This site on a cystatin domain-containing protein from Euteleosteomorpha poses a problem of mixed chemistry. Nonpolar proline, valine, isoleucine and tryptophan side chains lie among positively charged lysines and arginine and stretches of loop backbone. A binder has to cover the nonpolar surface while leaving the polar groups with partners or access to water.

Target sequence: MEVKMLLLLTALEVGRAAGRHHGLSMPGSPSNISRNDATLQQVVLNAAHSFNNQSNDAFLFKPSAIHRAQRQVVKGIRYIVDFQISRTVCHKRDHIKDLSKCDLQPSGRLHQTFQCHLELWVIPWKHQSEILELLCKP

The starting design is a helical minibinder of 74 residues: NNMTPEEKEKELARLHKIEKMLASMILNLVAYHKNKLEAGTIGDKEKKMVEEKLDKLLDEIDEVQKRILEVMAQ

Predicted structure:
């Protein structure tokens, strides 16, 4: 089943409930998870790779903070994450794949951060995942 | 089809409890699977059995979540 269908079902139910006088509870309410969760760290790192793949910037960005993270079990695991991504000293053209080796740009004209919102669906044991939304703003 | 508001609320409370239990079981078993894989302490037979159990739990929670939506629509 496509993750878009799962998210459309939950989004449609929220939209319908918002316009009606029903005491409705949406299934699978998200719950908070630790920012130090190892799976979450990898989820955010993979989102940074997706950001870099879509960006035209000359440098690689990496996660620099996680502000809030939730997950939800809805025919898979849906992660909802607010995090910060910051420009590093590594040039994109150098094809460095391990962002942990890339220091952040120091204060100055090359310093740049973005605030990002990620929604991701994953079934880890099937190696299935889909980024449902990655929206980053200065 | 014609549940009273009180019957609907009771049934939703029951279904949400089951959903929460299944979600916890899934998340705990995912953590177990990840831990054993990283530690290299899971054999192929056990790995397959755990993954099959996770698939069944996903089907069960999907059914419960569908039932919640059906009750909400009544």
């Amino acid at each position: 089943m496509e993750v878009k269908m799962l998210l459309l079902l939950t989004a449609l139910e929220v939209g319908r409930a918002a316009g009606r006088h029903h005491g409705l509870s949406m299934p699978g309410s998200p719950s908070n998870i630790s920012r130090n969760d190892a799976t979450l760290q990898q989820v955010v790192l993979n989102a940074a790779h997706s950001f870099n793949n879509q960006s035209n910037d000359a440098f690689l960005f990496k996660p620099s903070a996680i502000h809030r993270a939730q997950r939800q079990v809805v025919k898979g695991i849906r992660y909802i994450v607010d995090f910060q991504i910051s420009r590093t000293v590594c040039h994109k053209r150098d094809h460095i794949k391990d962002l942990s080796k890339c220091d952040l740009q120091p204060s100055g004209r090359l310093h740049q951060t973005f605030q990002c919102h990620l929604e991701l669906w994953v079934i880890p044991w099937k190696h299935q995942s889909e980024i449902l939304e990655l929206l980053c703003k200065p | 089809n014609n549940m009273t508001p009180e019957e609907k609320e009771k049934e939703l409370a029951r279904l949400h409890k089951i959903e929460k239990m299944l979600a916890s079981m899934i998340l705990n078993l995912v953590a177990y699977h990840k831990n054993k894989l990283e530690a290299g302490t899971i054999g192929d037979k056990e790995k397959k059995m755990v993954e099959e159990k996770l698939d069944k739990l996903l089907d069960e929670i999907d059914e419960v979540q569908k039932r919640i939506l059906e009750v909400m629509a009544q």

All structures and changes in binding come from computer modelling of the interface, not from measurement. Each mutant is made from, and compared with, the best binder so far, called the reference.

## Mutant 1

Asp59 to Glu and Gln65 to Asn both alter the binder's second helix. Asp59 has no stable partner, whereas Gln65 rests against target Pro27 and Val74 and hydrogen-bonds to the target's Val73 backbone. The mutant ranks worse. It has no reliably predicted binding mode. The shorter Asn may fail to reach the backbone, but the two changes cannot be separated.

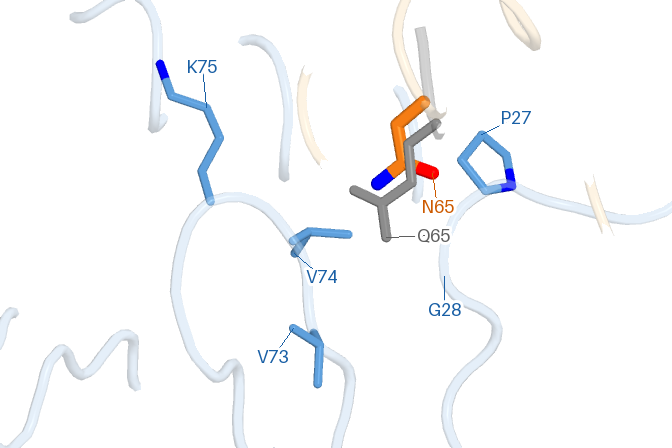
Gln65 to Asn near target Pro27, Val73 and Val74, with the old side chain gray, the new one orange and target residues blue. These views use one predicted model apiece and draw its polar contacts as dashes; the discussion ignores those that don't recur across predictions.

## Mutant 2

Leu69 to Tyr replaces a side chain late in the second helix that touches target Glu13 and Pro27. Predicted binding is much weaker. The binder's placement becomes uncertain, perhaps because the larger, rigid ring does not fit beside the proline.

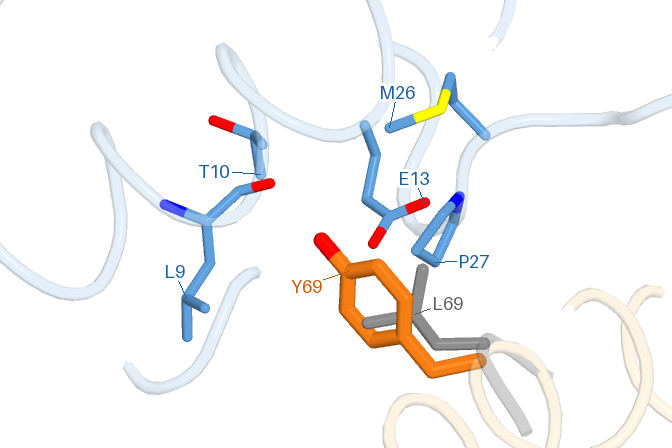
Leu69 to Tyr, overlaid on the reference pose, near target Glu13, Met26 and Pro27.

## Mutant 3

Early in the second helix, Glu51 to Ile changes a residue lying against target Trp125. The change is predicted to be strongly deleterious, and no dependable complex emerges. Although Ile is more hydrophobic, it may lack the reach and water tolerance needed here.

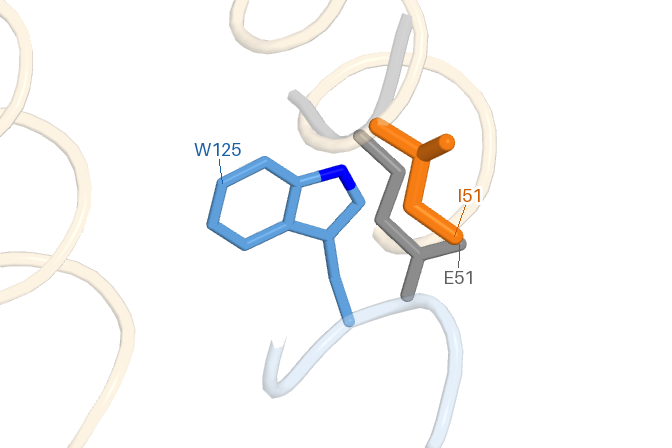
Glu51 to Ile beside target Trp125, overlaid on the reference pose.

## Mutant 4

Leu27 to Met is paired with Asp62 to Gln. Leu27, in the first helix, contacts target Arg71 and Val73, and Asp62, in the second, contacts target Lys75. The modelled interaction gets stronger, and this mutant becomes the reference. Both new residues keep the old partners, and Met27 also reaches target Ile77, while binder Lys34 loses its packing with target Thr39. This mutant alone cannot show which change helps.

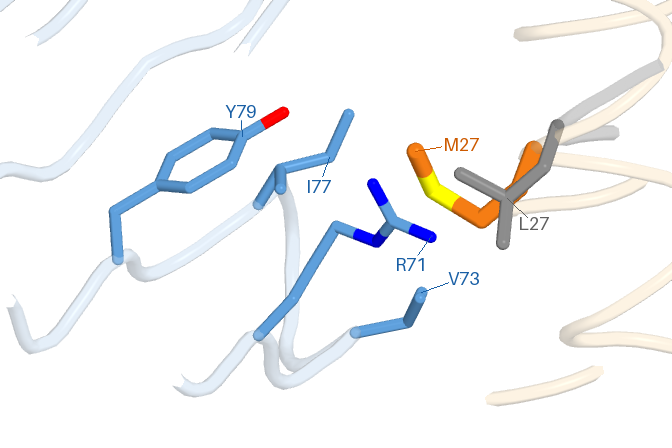
Leu27 to Met among target Arg71, Val73, Ile77 and Tyr79.

## Mutant 5

Asp55 to Trp replaces a second-helix carboxylate that hydrogen-bonds to target Trp125 and forms a salt bridge with target Lys126. The mutant is far inferior by the score. Its contacts are unresolved, but a bulky, neutral indole probably replaces neither interaction.

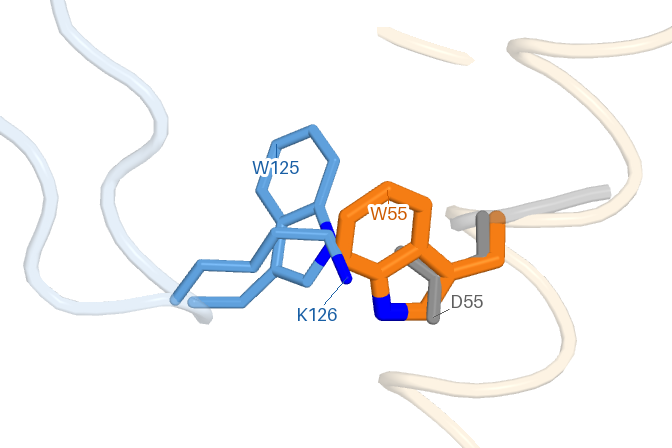
Asp55 to Trp, overlaid on the reference pose, with target Trp125 and Lys126.

## Mutant 6

Met27 to Leu restores the original residue where Met touches target Arg71, Val73 and Ile77. This mutant ranks better and is carried forward. Leu reaches the same partners, perhaps at a smaller cost in flexibility. The new reference differs from the start only by Asp62 to Gln, which isolates that change as favorable in the model, although the contacts do not explain why.

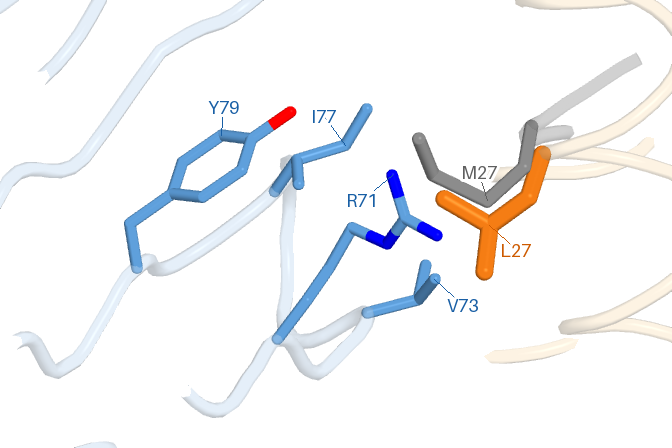
Met27 to Leu among target Arg71, Val73, Ile77 and Tyr79.

## Mutant 7

Leu12 to Trp enlarges a first-helix residue that only grazes target Leu24 and Ser25. Predicted binding is far weaker, with no well-defined arrangement of the chains. The indole may crowd the target loop or disturb the binder's own packing.

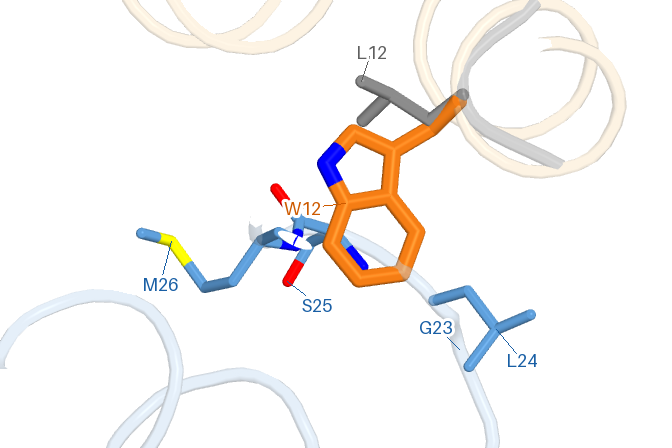
Leu12 to Trp near target Leu24 and Ser25, overlaid on the reference pose.

## Mutant 8

Gln65 to Phe removes an amide that sits against target Pro27 and hydrogen-bonds to the backbone of target Val73. The modelled interaction gets much weaker. The binder cannot be placed reliably. Since Phe cannot form that bond, the result suggests that this position needs a polar group with glutamine's reach, consistent with the earlier mutant containing Asn65.

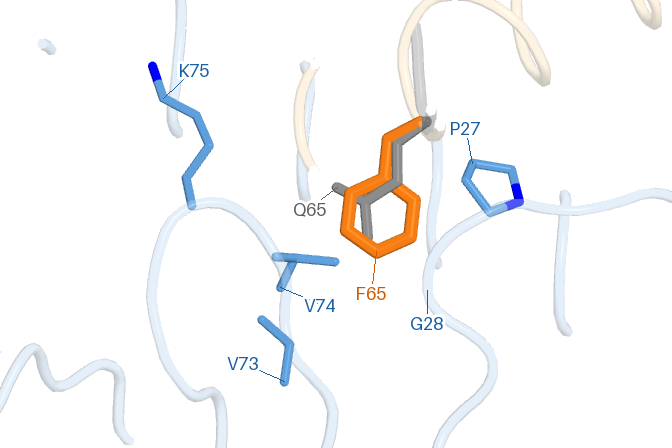
Gln65 to Phe, overlaid on the reference pose, near target Pro27 and Val73.

## Mutant 9

Leu12 to Val accompanies Leu27 to Trp. Leu12 brushes target Leu24 and Ser25, while Leu27 nestles against target Arg71, Val73 and Ile77. The pair ranks far worse and leaves the interface uncertain. Trp27 may be too large for this strand surface, though Val12, a poorer helix former than Leu, could also contribute.

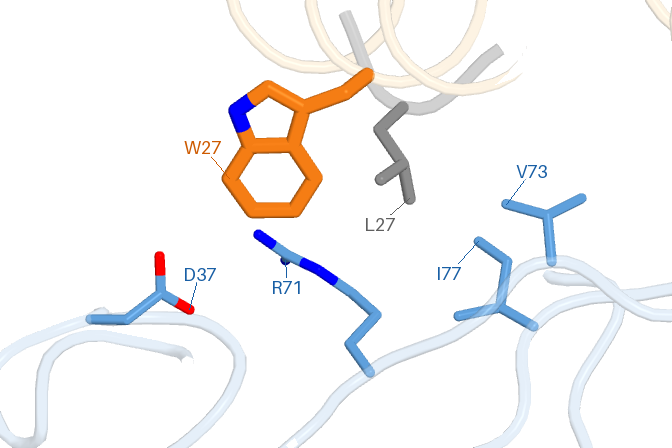
Leu27 to Trp near target Arg71, Val73 and Ile77, overlaid on the reference pose.

## Mutant 10

Glu19 to Gly deletes a first-helix side chain that lies against target Pro27 and hydrogen-bonds to the backbone of target Gly28. The change is predicted to be highly deleterious. Gly hardly reaches the proline, and the binder shifts. Its Ala23, Leu27 and Gln65 lose packing with target Val73, Ile77 and Pro27, respectively. New contacts from binder Gln65 to the target's Pro27 backbone and from binder Met72 to target His21 apparently do not compensate. Glycine may also loosen the helix.

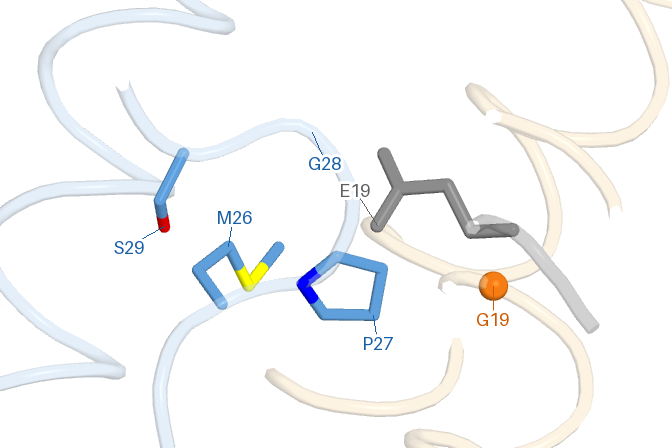
Glu19 to Gly beside target Pro27 and Gly28.

## Mutant 11

Asp55 to Lys reverses the charge of the residue bonded to target Trp125 and Lys126. The result is much weaker predicted binding. No trustworthy geometry is found, plausibly because the acid's bonds are lost and two positive charges would face each other.

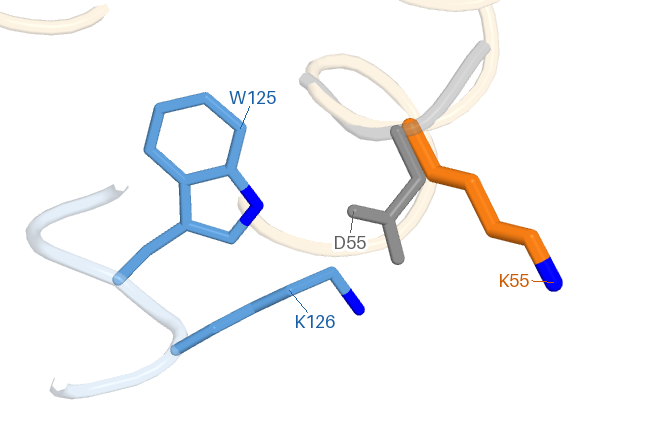
Asp55 to Lys with target Trp125 and Lys126, overlaid on the reference pose.

## Mutant 12

Late in the first helix, Lys34 to Met neutralizes a residue in marginal contact with target Thr39. By the score, the mutant is inferior. Met gains contact with target Pro124, but binder His16 and His33 part from target Met26 and Trp125, respectively. Those losses may outweigh the gain.

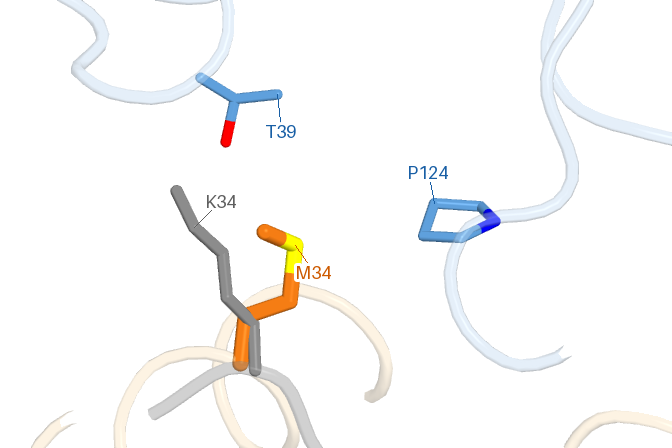
Lys34 to Met near target Thr39 and Pro124.

## Mutant 13

Asp55 to Gly removes the side chain that engages target Trp125 and Lys126. The mutant ranks far worse, and its binding mode is unresolved. Because large, positive and minimal replacements all fare badly, the missing carboxylate is the likeliest common cause.

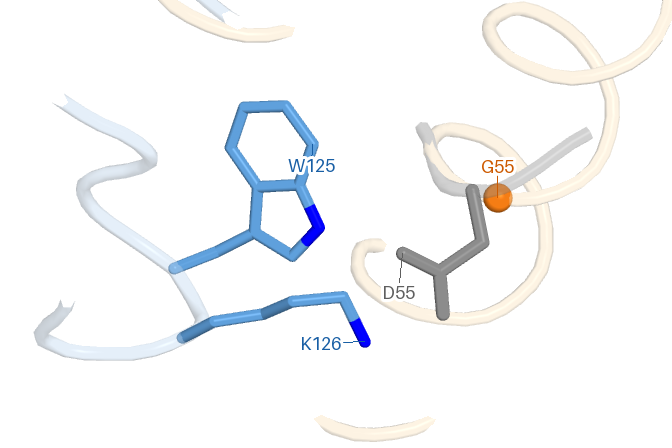
Asp55 to Gly, overlaid on the reference pose, beside target Trp125 and Lys126.

## Mutant 14

Glu19 to Arg puts a long cation where the acid meets target Pro27 and the target's Gly28 backbone. The modelled interaction gets far weaker. New contacts cannot be assigned with confidence, but Arg, a hydrogen-bond donor, probably cannot take over the role of an acceptor.

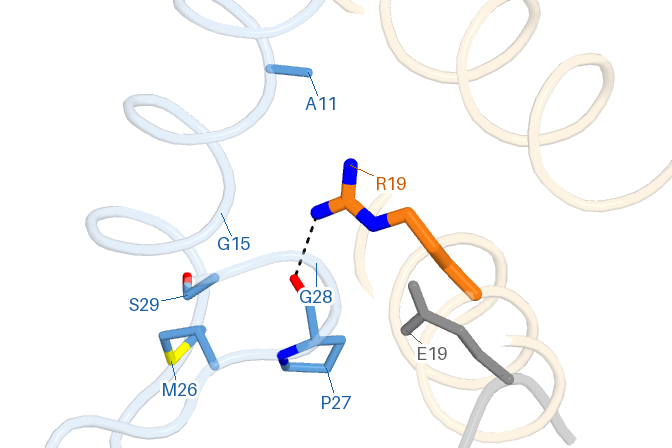
Glu19 to Arg near target Met26, Pro27, Gly28 and Ser29.

## Mutant 15

Ala23 to Leu enlarges a first-helix residue whose methyl group touches target Val73. This is predicted to be strongly deleterious. The complex is poorly defined, which suggests that the helix approaches too closely here to admit Leu.

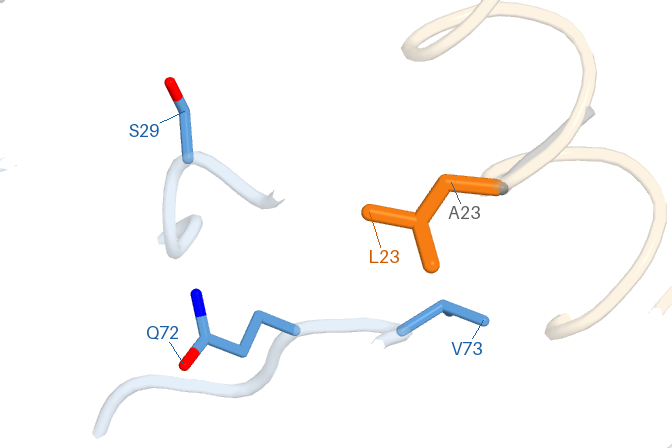
Ala23 to Leu near target Ser29, Gln72 and Val73, overlaid on the reference pose.

## Mutant 16

Leu58 to Phe and Gln62 to Asn lie a turn apart on the second helix. Leu58 contacts target Lys75, Gly76 and Trp125, and Gln62 touches the same lysine. The mutant is far inferior by the score, without a convincing placement. Crowding by Phe, the shorter reach of Asn, or both could be responsible.

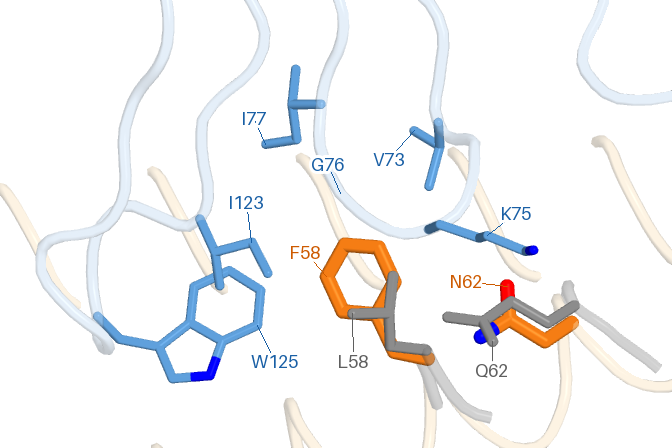
Leu58 to Phe and Gln62 to Asn near target Lys75, Gly76 and Trp125.

## Mutant 17

Glu19 to Ser shortens the side chain that reaches target Pro27 and Gly28. Predicted binding is weaker. Ser only skims target Gly28, and binder His16 loses contact with target Met26. Together with Gly and Arg, this suggests that glutamate's length and hydrogen-bond acceptor both matter in this reference.

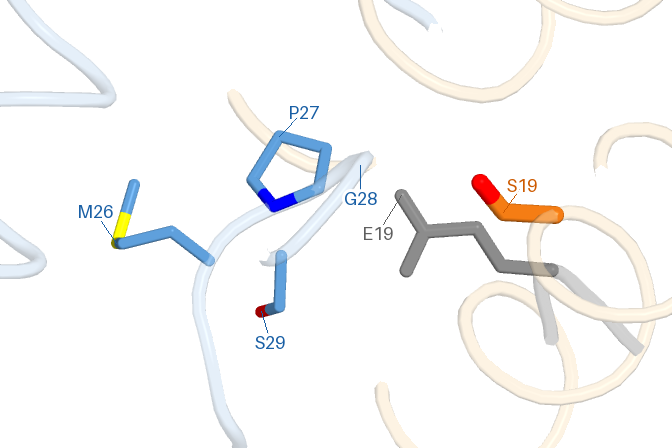
Glu19 to Ser beside target Pro27 and Gly28.

## Mutant 18

Leu54 to Ile swaps a second-helix residue touching target Trp125 for its isomer. The mutant ranks far worse. Its interface is undetermined, but branching nearer the backbone may spoil the fit to the indole or strain the helix.

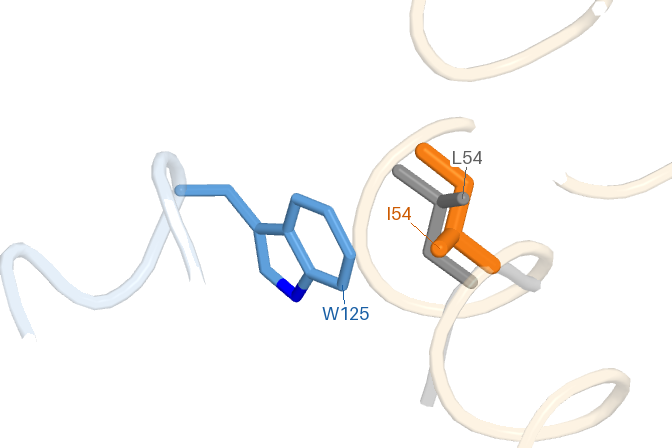
Leu54 to Ile beside target Trp125.

## Mutant 19

Ile61 to His places a polar ring where the second helix contacts target Val73. The change is predicted to be beneficial and is kept. His retains that contact as the binder shifts, and binder Gln65 gains a hydrogen bond to the backbone of target Pro27. Binder Glu19 loses target Pro27 and Gly28, and binder His16 loses target Met26. The new bond may help, but it also appears with Glu19 to Gly, so the contacts do not fully explain the gain.

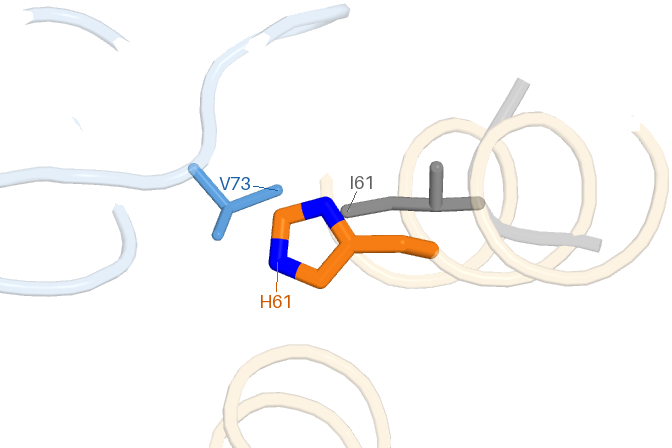
Ile61 to His beside target Val73.

## The resulting design

Mutant 19 is the best design overall. It carries Ile61 to His and Asp62 to Gln, ranks far better than the start, and has a confidently predicted interface.

Final sequence: NNMTPEEKEKELARLHKIEKMLASMILNLVAYHKNKLEAGTIGDKEKKMVEEKLDKLLDEHQEVQKRILEVMAQ

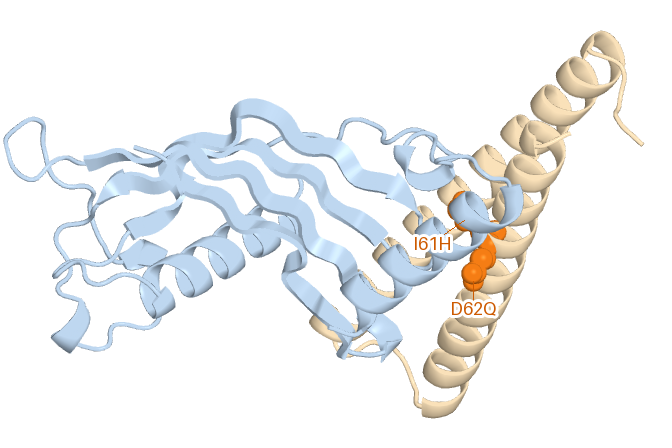
The final complex, with the target pale blue, the binder pale orange, and the changed side chains His61 and Gln62 as orange spheres.

The predictions favor closely fitted nonpolar side chains at the center of the interface. Binder Ala23, Leu27 and Val30 cover target Val73 and Ile77, while binder Leu54 and Leu58, joined by His33 and Glu51, surround target Trp125. Binder Ile68 and Leu69 cover target Pro27, and His is preferred to Ile at binder position 61, beside target Val73.

Around this core, they favor specific polar partners. Binder Asp55 supplies an acid for target Trp125 and Lys126, and binder Gln65 a long amide for the backbone of target Pro27 and Val73. Target Lys75 forms a hydrogen bond with binder Gln62 and a salt bridge with binder Asp59. Glu is the best residue tested at binder position 19, although its contacts are absent from the final pose.

The predictions argue against removing the acid at binder position 55, adding bulk at 23, or placing aromatic rings at 65 or 69. They also disfavor Trp at 12, Met at 34 and Ile at 51 or 54. Aromatics at 27 and 58 are suspect, though tested only alongside other changes. Overall, the model favors matched shape and well-placed polar groups over added size or hydrophobicity.